# Designing a minibinder for a histidine kinase/HSP90-like ATPase domain

The target was a histidine kinase/HSP90-like ATPase domain-containing protein from Streptomycetaceae.

Target sequence: MYVSEQQAGPPVAVCGFYLAPRKAGFVLHMSASKGNLREMRHHLYEVVTAAGLSVETAESAQLVASELVGNAVRACGPWVPVVVQLSLGEGDIQLQVHDPHRDALPMRQELSPDNAEEVSGRGLWILDAVAPGWIVETTPLGKQVTCSLPRQPTS

Starting binder: DDDDEELREALLELAESLGLEKAPSLFEPLFDLVEDLPRELRSQALFMAYVAAKLGPELTPETILEMVRAFVEFRRAAIREAREEEEEQ

The two are predicted to dock like this:
């Protein structure tokens, strides 16, 4: 297994996008940019559908990852370094996003129906809907959010 | 002073989290890369090194440092451009 060959050499360091394949999933190290978010969504879709899972499952993974990375950008600024980890086990699909913002996320209780769409916490409503029971854990120098997504086969 | 002490504490936390195998190879080069950064960029760069080392066992210290250096250089350029736009107003 030659993971270093799949780093694609120096362009990864310049682009801030490094995808490390795993047996069932991947680990993506990236600096959050619009282009890198597009590439992240592409790989999420390809890996989930190649595993025989539904388009709906792939789109849920894309949505959750995009919201979590978007929250990190809002808290830390553009190009924030994040890691997106996708695990396609036998059970639910696990998506983990690591970001450097250790402060507590605005939680569900803070949202008002009147302005939940515009002001804050929109991504948290999506997490509650798509990955109920998501977990946040503090890590050295940052945090990780773990989301379990139900498997939905193609038929 | 307080900024240097905070940086040293962050590097020690990184070393304890990563174990001895990778920490010595990362310490001095990381210090050189981040010591003059604003606090927020420094924290992000150290975070980047930590998660890369922890979650990418295949990544060498040299690759991790290249990733961090590229991040730092890019963020410095972006901050400089934003300040120039504000000053024109």

All structures and binding outcomes here were computed, and none was checked by experiment.

## Helices 3 and 4 and their connecting loop

The first candidate carried Y50V and M67T, and predicted affinity fell sharply against the starting binder, which remained the reference (the best design so far). Binder Tyr50 had rested on target Pro140, and Met67 on target His29. The shorter replacements may have fallen short of those rings, but no reliable binding mode emerged to confirm it.

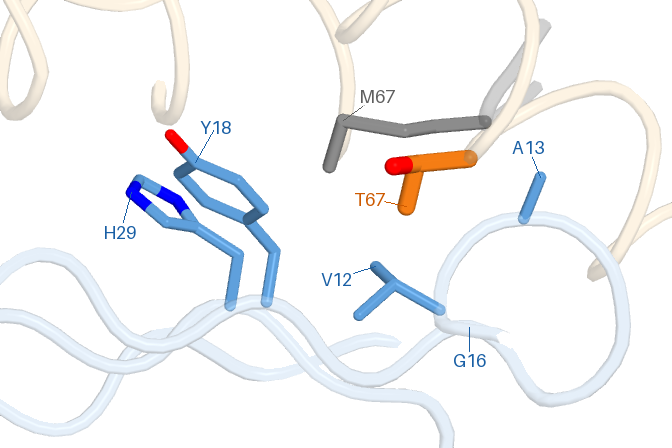
M67T near target Tyr18 and His29, with the old side chain gray, the new one orange and target residues blue. Throughout, dashed lines are the polar contacts of just the one model drawn; the discussion ignores those that don't recur across predictions.

Q44I with E58Y also brought a steep fall in predicted affinity. Binder Gln44 had hydrogen-bonded to the backbone of target Cys76, while Glu58 had formed a salt bridge with target Arg22 and a hydrogen bond with Tyr18. Isoleucine lacks the amide and tyrosine the charge for those roles, though the candidate's placement was uncertain.

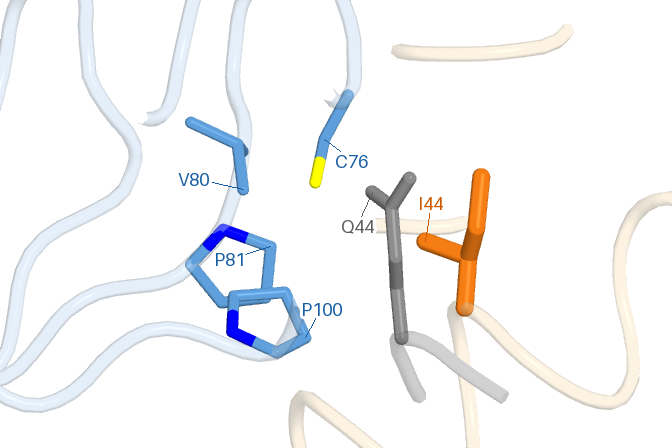
Q44I, overlaid on the reference pose, near target Cys76, Pro81 and Pro100.

A10V and E58A left predicted affinity essentially unchanged and were not kept. Binder Val10 only grazed target Leu141, which alanine had contacted properly, and Ala58 made no lasting contact. The binder shifted, losing Gln44's hydrogen bond but bringing its Leu14 against target Leu141 and its Phe74 against target Val14. Such nonpolar contacts may have offset the lost polar ones.

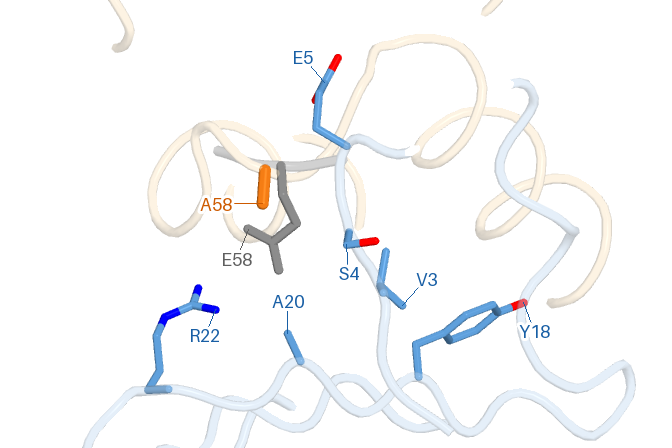
E58A near target Tyr18, Ala20 and Arg22.

Predicted affinity dropped heavily with L46M, E58L, E66W and A70L, and the candidate could not be placed reliably. Binder Leu46 had only brushed target Leu141, and Glu66 and Ala70 target Ala13. Since the previous candidate had tolerated losing Glu58, crowding by the larger helix 4 residues was a plausible cause.

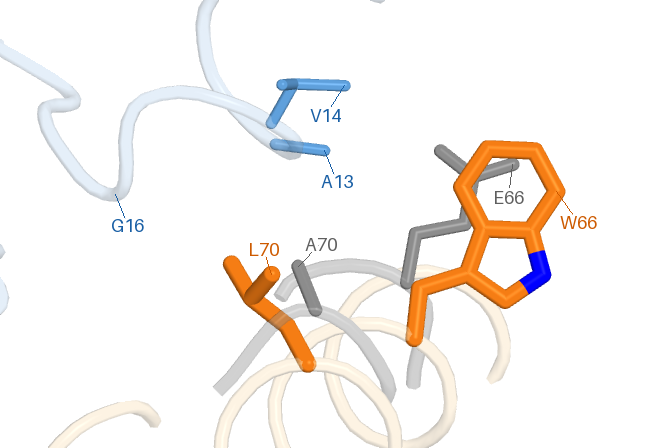
A70L and E66W, overlaid on the reference pose, near target Ala13, Val14 and Gly16.

## Helix 3 over the target's strands

F47Y and G56H produced a large fall in predicted affinity. Binder Tyr47 kept phenylalanine's contacts around target Pro81 and Pro100 and added a hydrogen bond to the His98 backbone. Binder His56, where glycine had hardly reached the target, hydrogen-bonded to Arg22 and His29. Binder Gln44 lost touch with target Pro100, and Leu59 with His29, but the contacts did not explain so large a fall.

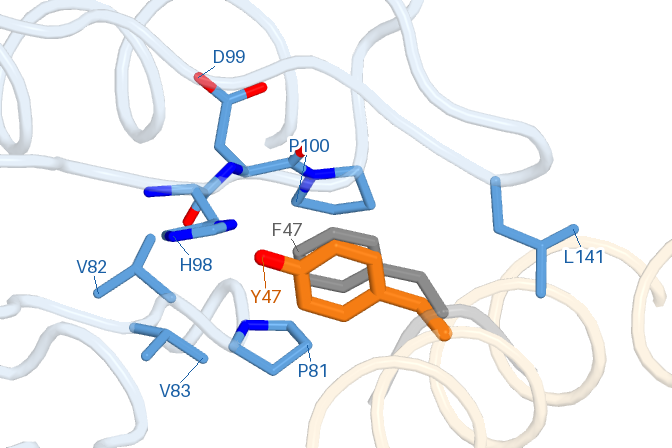
F47Y among target Pro81, His98, Pro100 and Leu141.

With V51Q and A52L, predicted affinity rose, giving a new reference. Binder Gln51 kept valine's contact with target Val83 and extended to His98, while Leu52 lay against target His29, which alanine had scarcely reached. The longer side chains probably filled space over the strands. As the binder shifted, its Leu55 traded target Val83, His98 and a backbone hydrogen bond to Arg22 for Tyr18 and Val27.

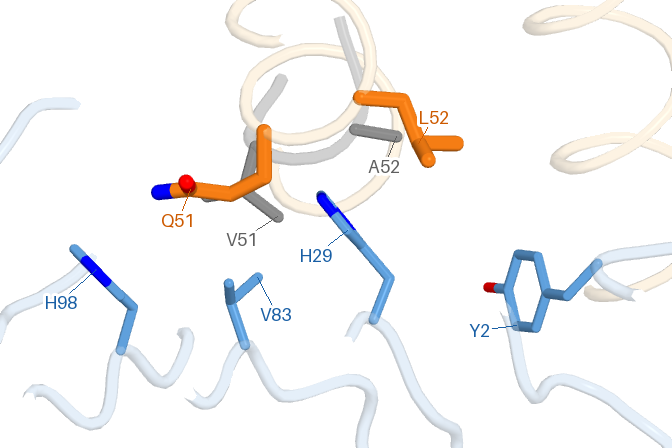
V51Q and A52L beside target His29, Val83 and His98.

## Helix 4 and the surface around target Trp79

L18A and F74R lowered predicted affinity. Binder Arg74 stayed against target Trp79, as phenylalanine had, and added a hydrogen bond to the backbone of target Val14, while binder Leu46 lost target Leu141. Binder position 18 made no persistent target contact either way, so shortening it may have loosened the binder's own fold.

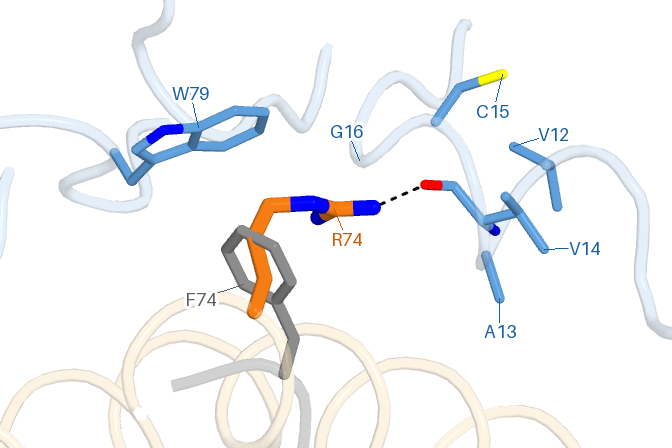
F74R near target Val14, Cys15 and Trp79.

The next candidate combined L14I, A70E, F74R and R75K; predicted affinity rose, and it became the reference. Binder Ile14 and Glu70 made new contacts with target Leu141 and Cys15, respectively, and Arg74 touched both Cys15 and Trp79. Where binder Arg75 had only skimmed the surface, Lys75 lay along target Trp79 and hydrogen-bonded to the backbones of Cys76 and Pro78.

Lysine suits such a site, offering a carbon chain for the ring and an amine for the carbonyls. The accompanying shift restored binder Leu55's backbone bond to target Arg22 but broke Glu58's salt bridge. No replacement could be credited alone, though F74R was evidently compatible with a gain.

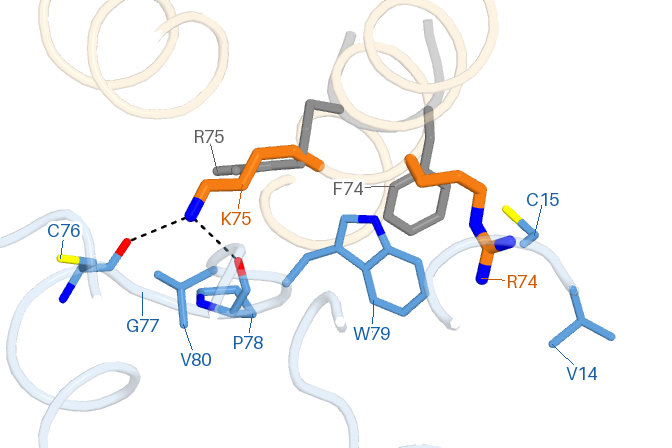
R75K and F74R near target Cys15, Cys76, Pro78 and Trp79.

F47V, L52K, E70D and A78G sent predicted affinity far down, leaving no dependable pose. Binder Phe47 had covered the patch around target Pro81 and Pro100, Leu52 had met His29, Glu70 had met Cys15, and Ala78 had met Pro78. Shortening three of these and putting a charge on the fourth probably removed too much packing.

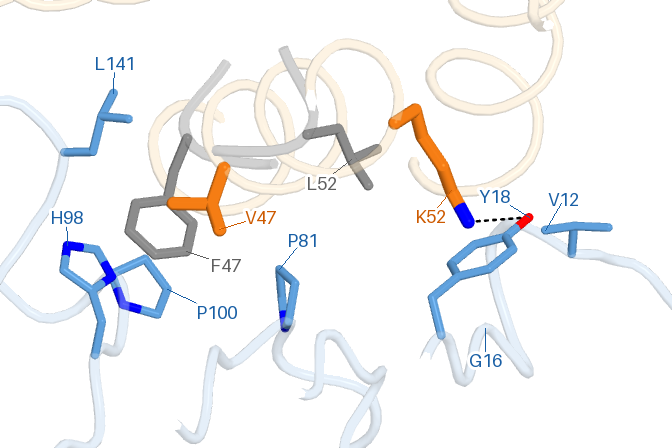
F47V and L52K near target Tyr18, Pro81, His98 and Pro100.

## Helix 1 and the patches around the target's prolines

Predicted affinity fell steeply for A10Y with Q44R, and again the binding mode was unresolved. Binder Ala10 had just grazed target Leu141, while Gln44 had fitted against target Pro81 and Pro100 and bonded to the Cys76 backbone. Either larger residue might have crowded the interface.

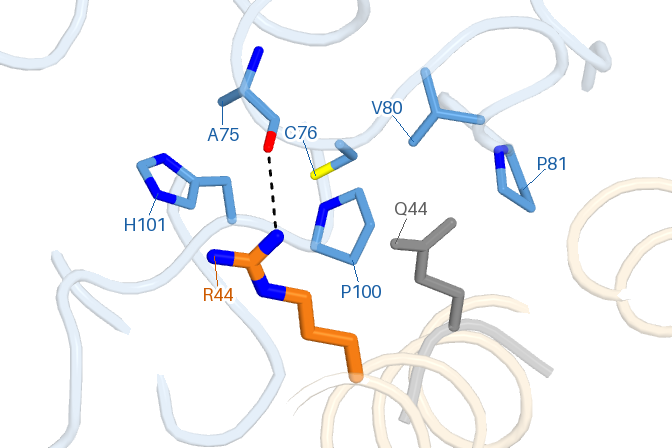
Q44R near target Cys76, Pro81 and Pro100.

R76L and A78I made no appreciable difference to predicted affinity, so the reference stood. Binder position 76 had no sustained target contact before or after. Binder Ile78 touched target Trp79 instead of alanine's partner, Pro78, apparently an even exchange.

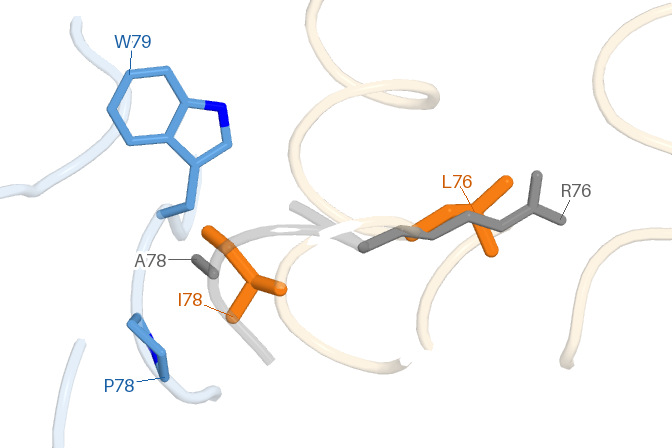
A78I and R76L near target Pro78 and Trp79.

E13F with G56T raised predicted affinity, and both were carried forward. Binder Glu13 had touched only target Pro140, whereas Phe13 spread across Thr139, Pro140 and Leu141, a largely nonpolar patch likely better suited to a ring than to a charge. Binder Thr56 supplied a hydrogen bond to target His29 that glycine had lacked, and Glu58 regained its salt bridge while losing its bond to target Tyr18. Binder Phe47 and Tyr50 gave up target Leu141 and Pro140, respectively.

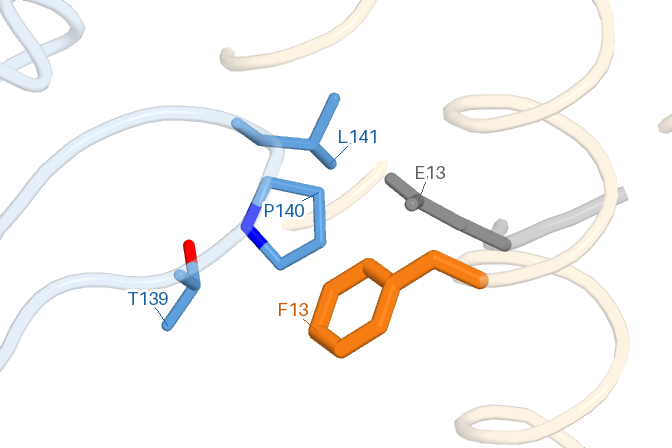
E13F beside target Thr139, Pro140 and Leu141.

Under F47I and Y50H, predicted affinity fell. Binder Ile47 kept target Pro100 and reached Leu141, but lost phenylalanine's contacts with Pro81, Val82, His98 and Asp99. Binder His50 touched Leu141 as tyrosine had, while Phe13 and Ile14 each lost a target contact. Reduced coverage probably outweighed a new hydrogen bond from binder Gln51 to target His98.

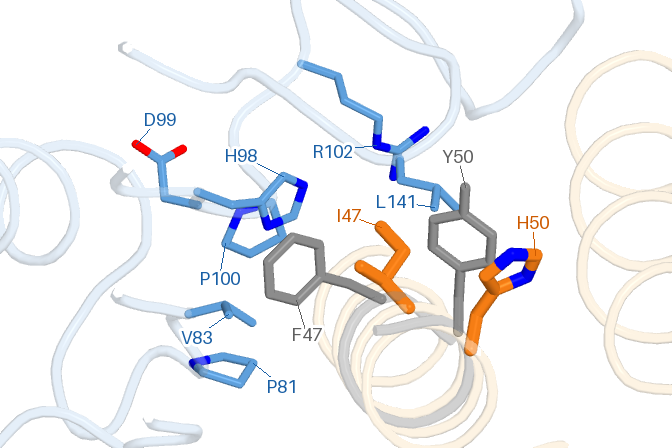
F47I and Y50H near target Pro81, His98, Pro100 and Leu141.

Predicted affinity held level with L7I and A78I, and neither was adopted. Binder position 7 formed no stable contact as either residue. Binder Ile78 this time kept target Pro78 and added Trp79, again suggesting that extra bulk there offered little.

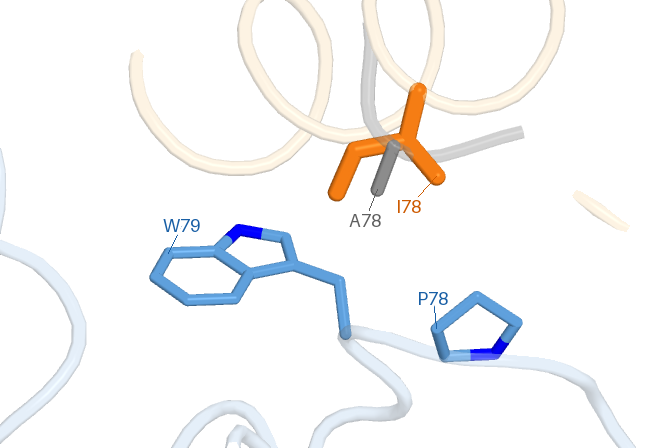
A78I beside target Pro78 and Trp79.

A10G, L52F, E70S and F71M led to a fall in predicted affinity. Binder Phe71 had sat against target Trp79 and Pro81, but Met71 only brushed Ser31 and Pro81, and binder Gln44 lost its hydrogen bond. Binder Phe52 added target Tyr18 to His29, Gly10 remained marginal, and Ser70 lost glutamate's faint contacts. Removing the ring at 71 was a plausible cause, as was glycine weakening helix 1.

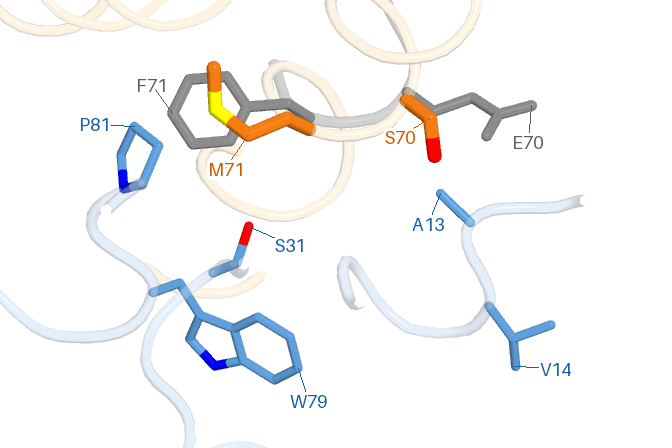
F71M and E70S near target Ala13, Ser31, Trp79 and Pro81.

## What the predictions favor at this interface

The best design carried E13F, L14I, V51Q, A52L, G56T, A70E, F74R and R75K. Its modelled interface was confident, and its predicted affinity was far above the starting binder's.

Final binder: DDDDEELREALLFIAESLGLEKAPSLFEPLFDLVEDLPRELRSQALFMAYQLAKLTPELTPETILEMVREFVERKRAAIREAREEEEEQ

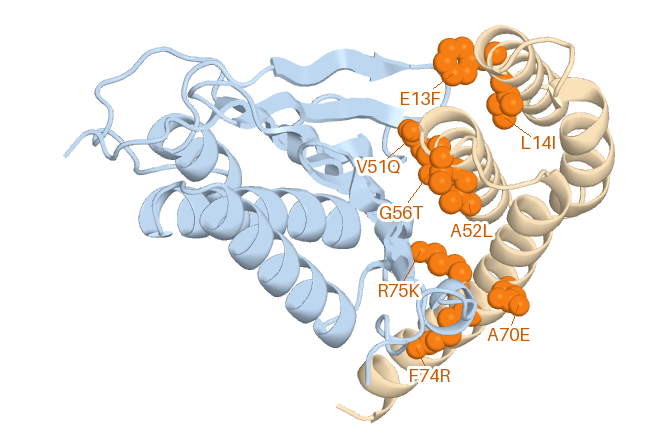
The final complex, with the target pale blue, the binder pale orange and side chains that differ from the start as orange spheres.

Replacements always came in groups, so preferences at single positions are inferences. The predictions favor covering the target's prolines with phenylalanines: binder Phe47 over Pro81 and Pro100, Phe71 between Trp79 and Pro81, and Phe13 on Pro140, with binder Ile14 and Tyr50 against neighboring Leu141. Over the strands, they favor medium-length side chains, with binder Gln51 reaching target Val83 and His98, and Leu52 meeting His29.

They also favor hydrogen-bond donors at binder positions 44 (glutamine) and 75 (lysine) for the backbone around target Cys76, a small polar Thr56 for target His29, and a long Arg74 alongside target Trp79. Binder Glu58's salt bridge looked dispensable, and extra bulk at binder position 78 brought no predicted gain.

The changes to avoid, on these predictions, are replacing binder Phe47 or Gln44, shrinking Tyr50 or Phe71, and placing large residues at binder positions 10 or 66. Extra hydrogen bonds alone did not ensure higher predicted affinity; the favored designs combined them with broad nonpolar contact.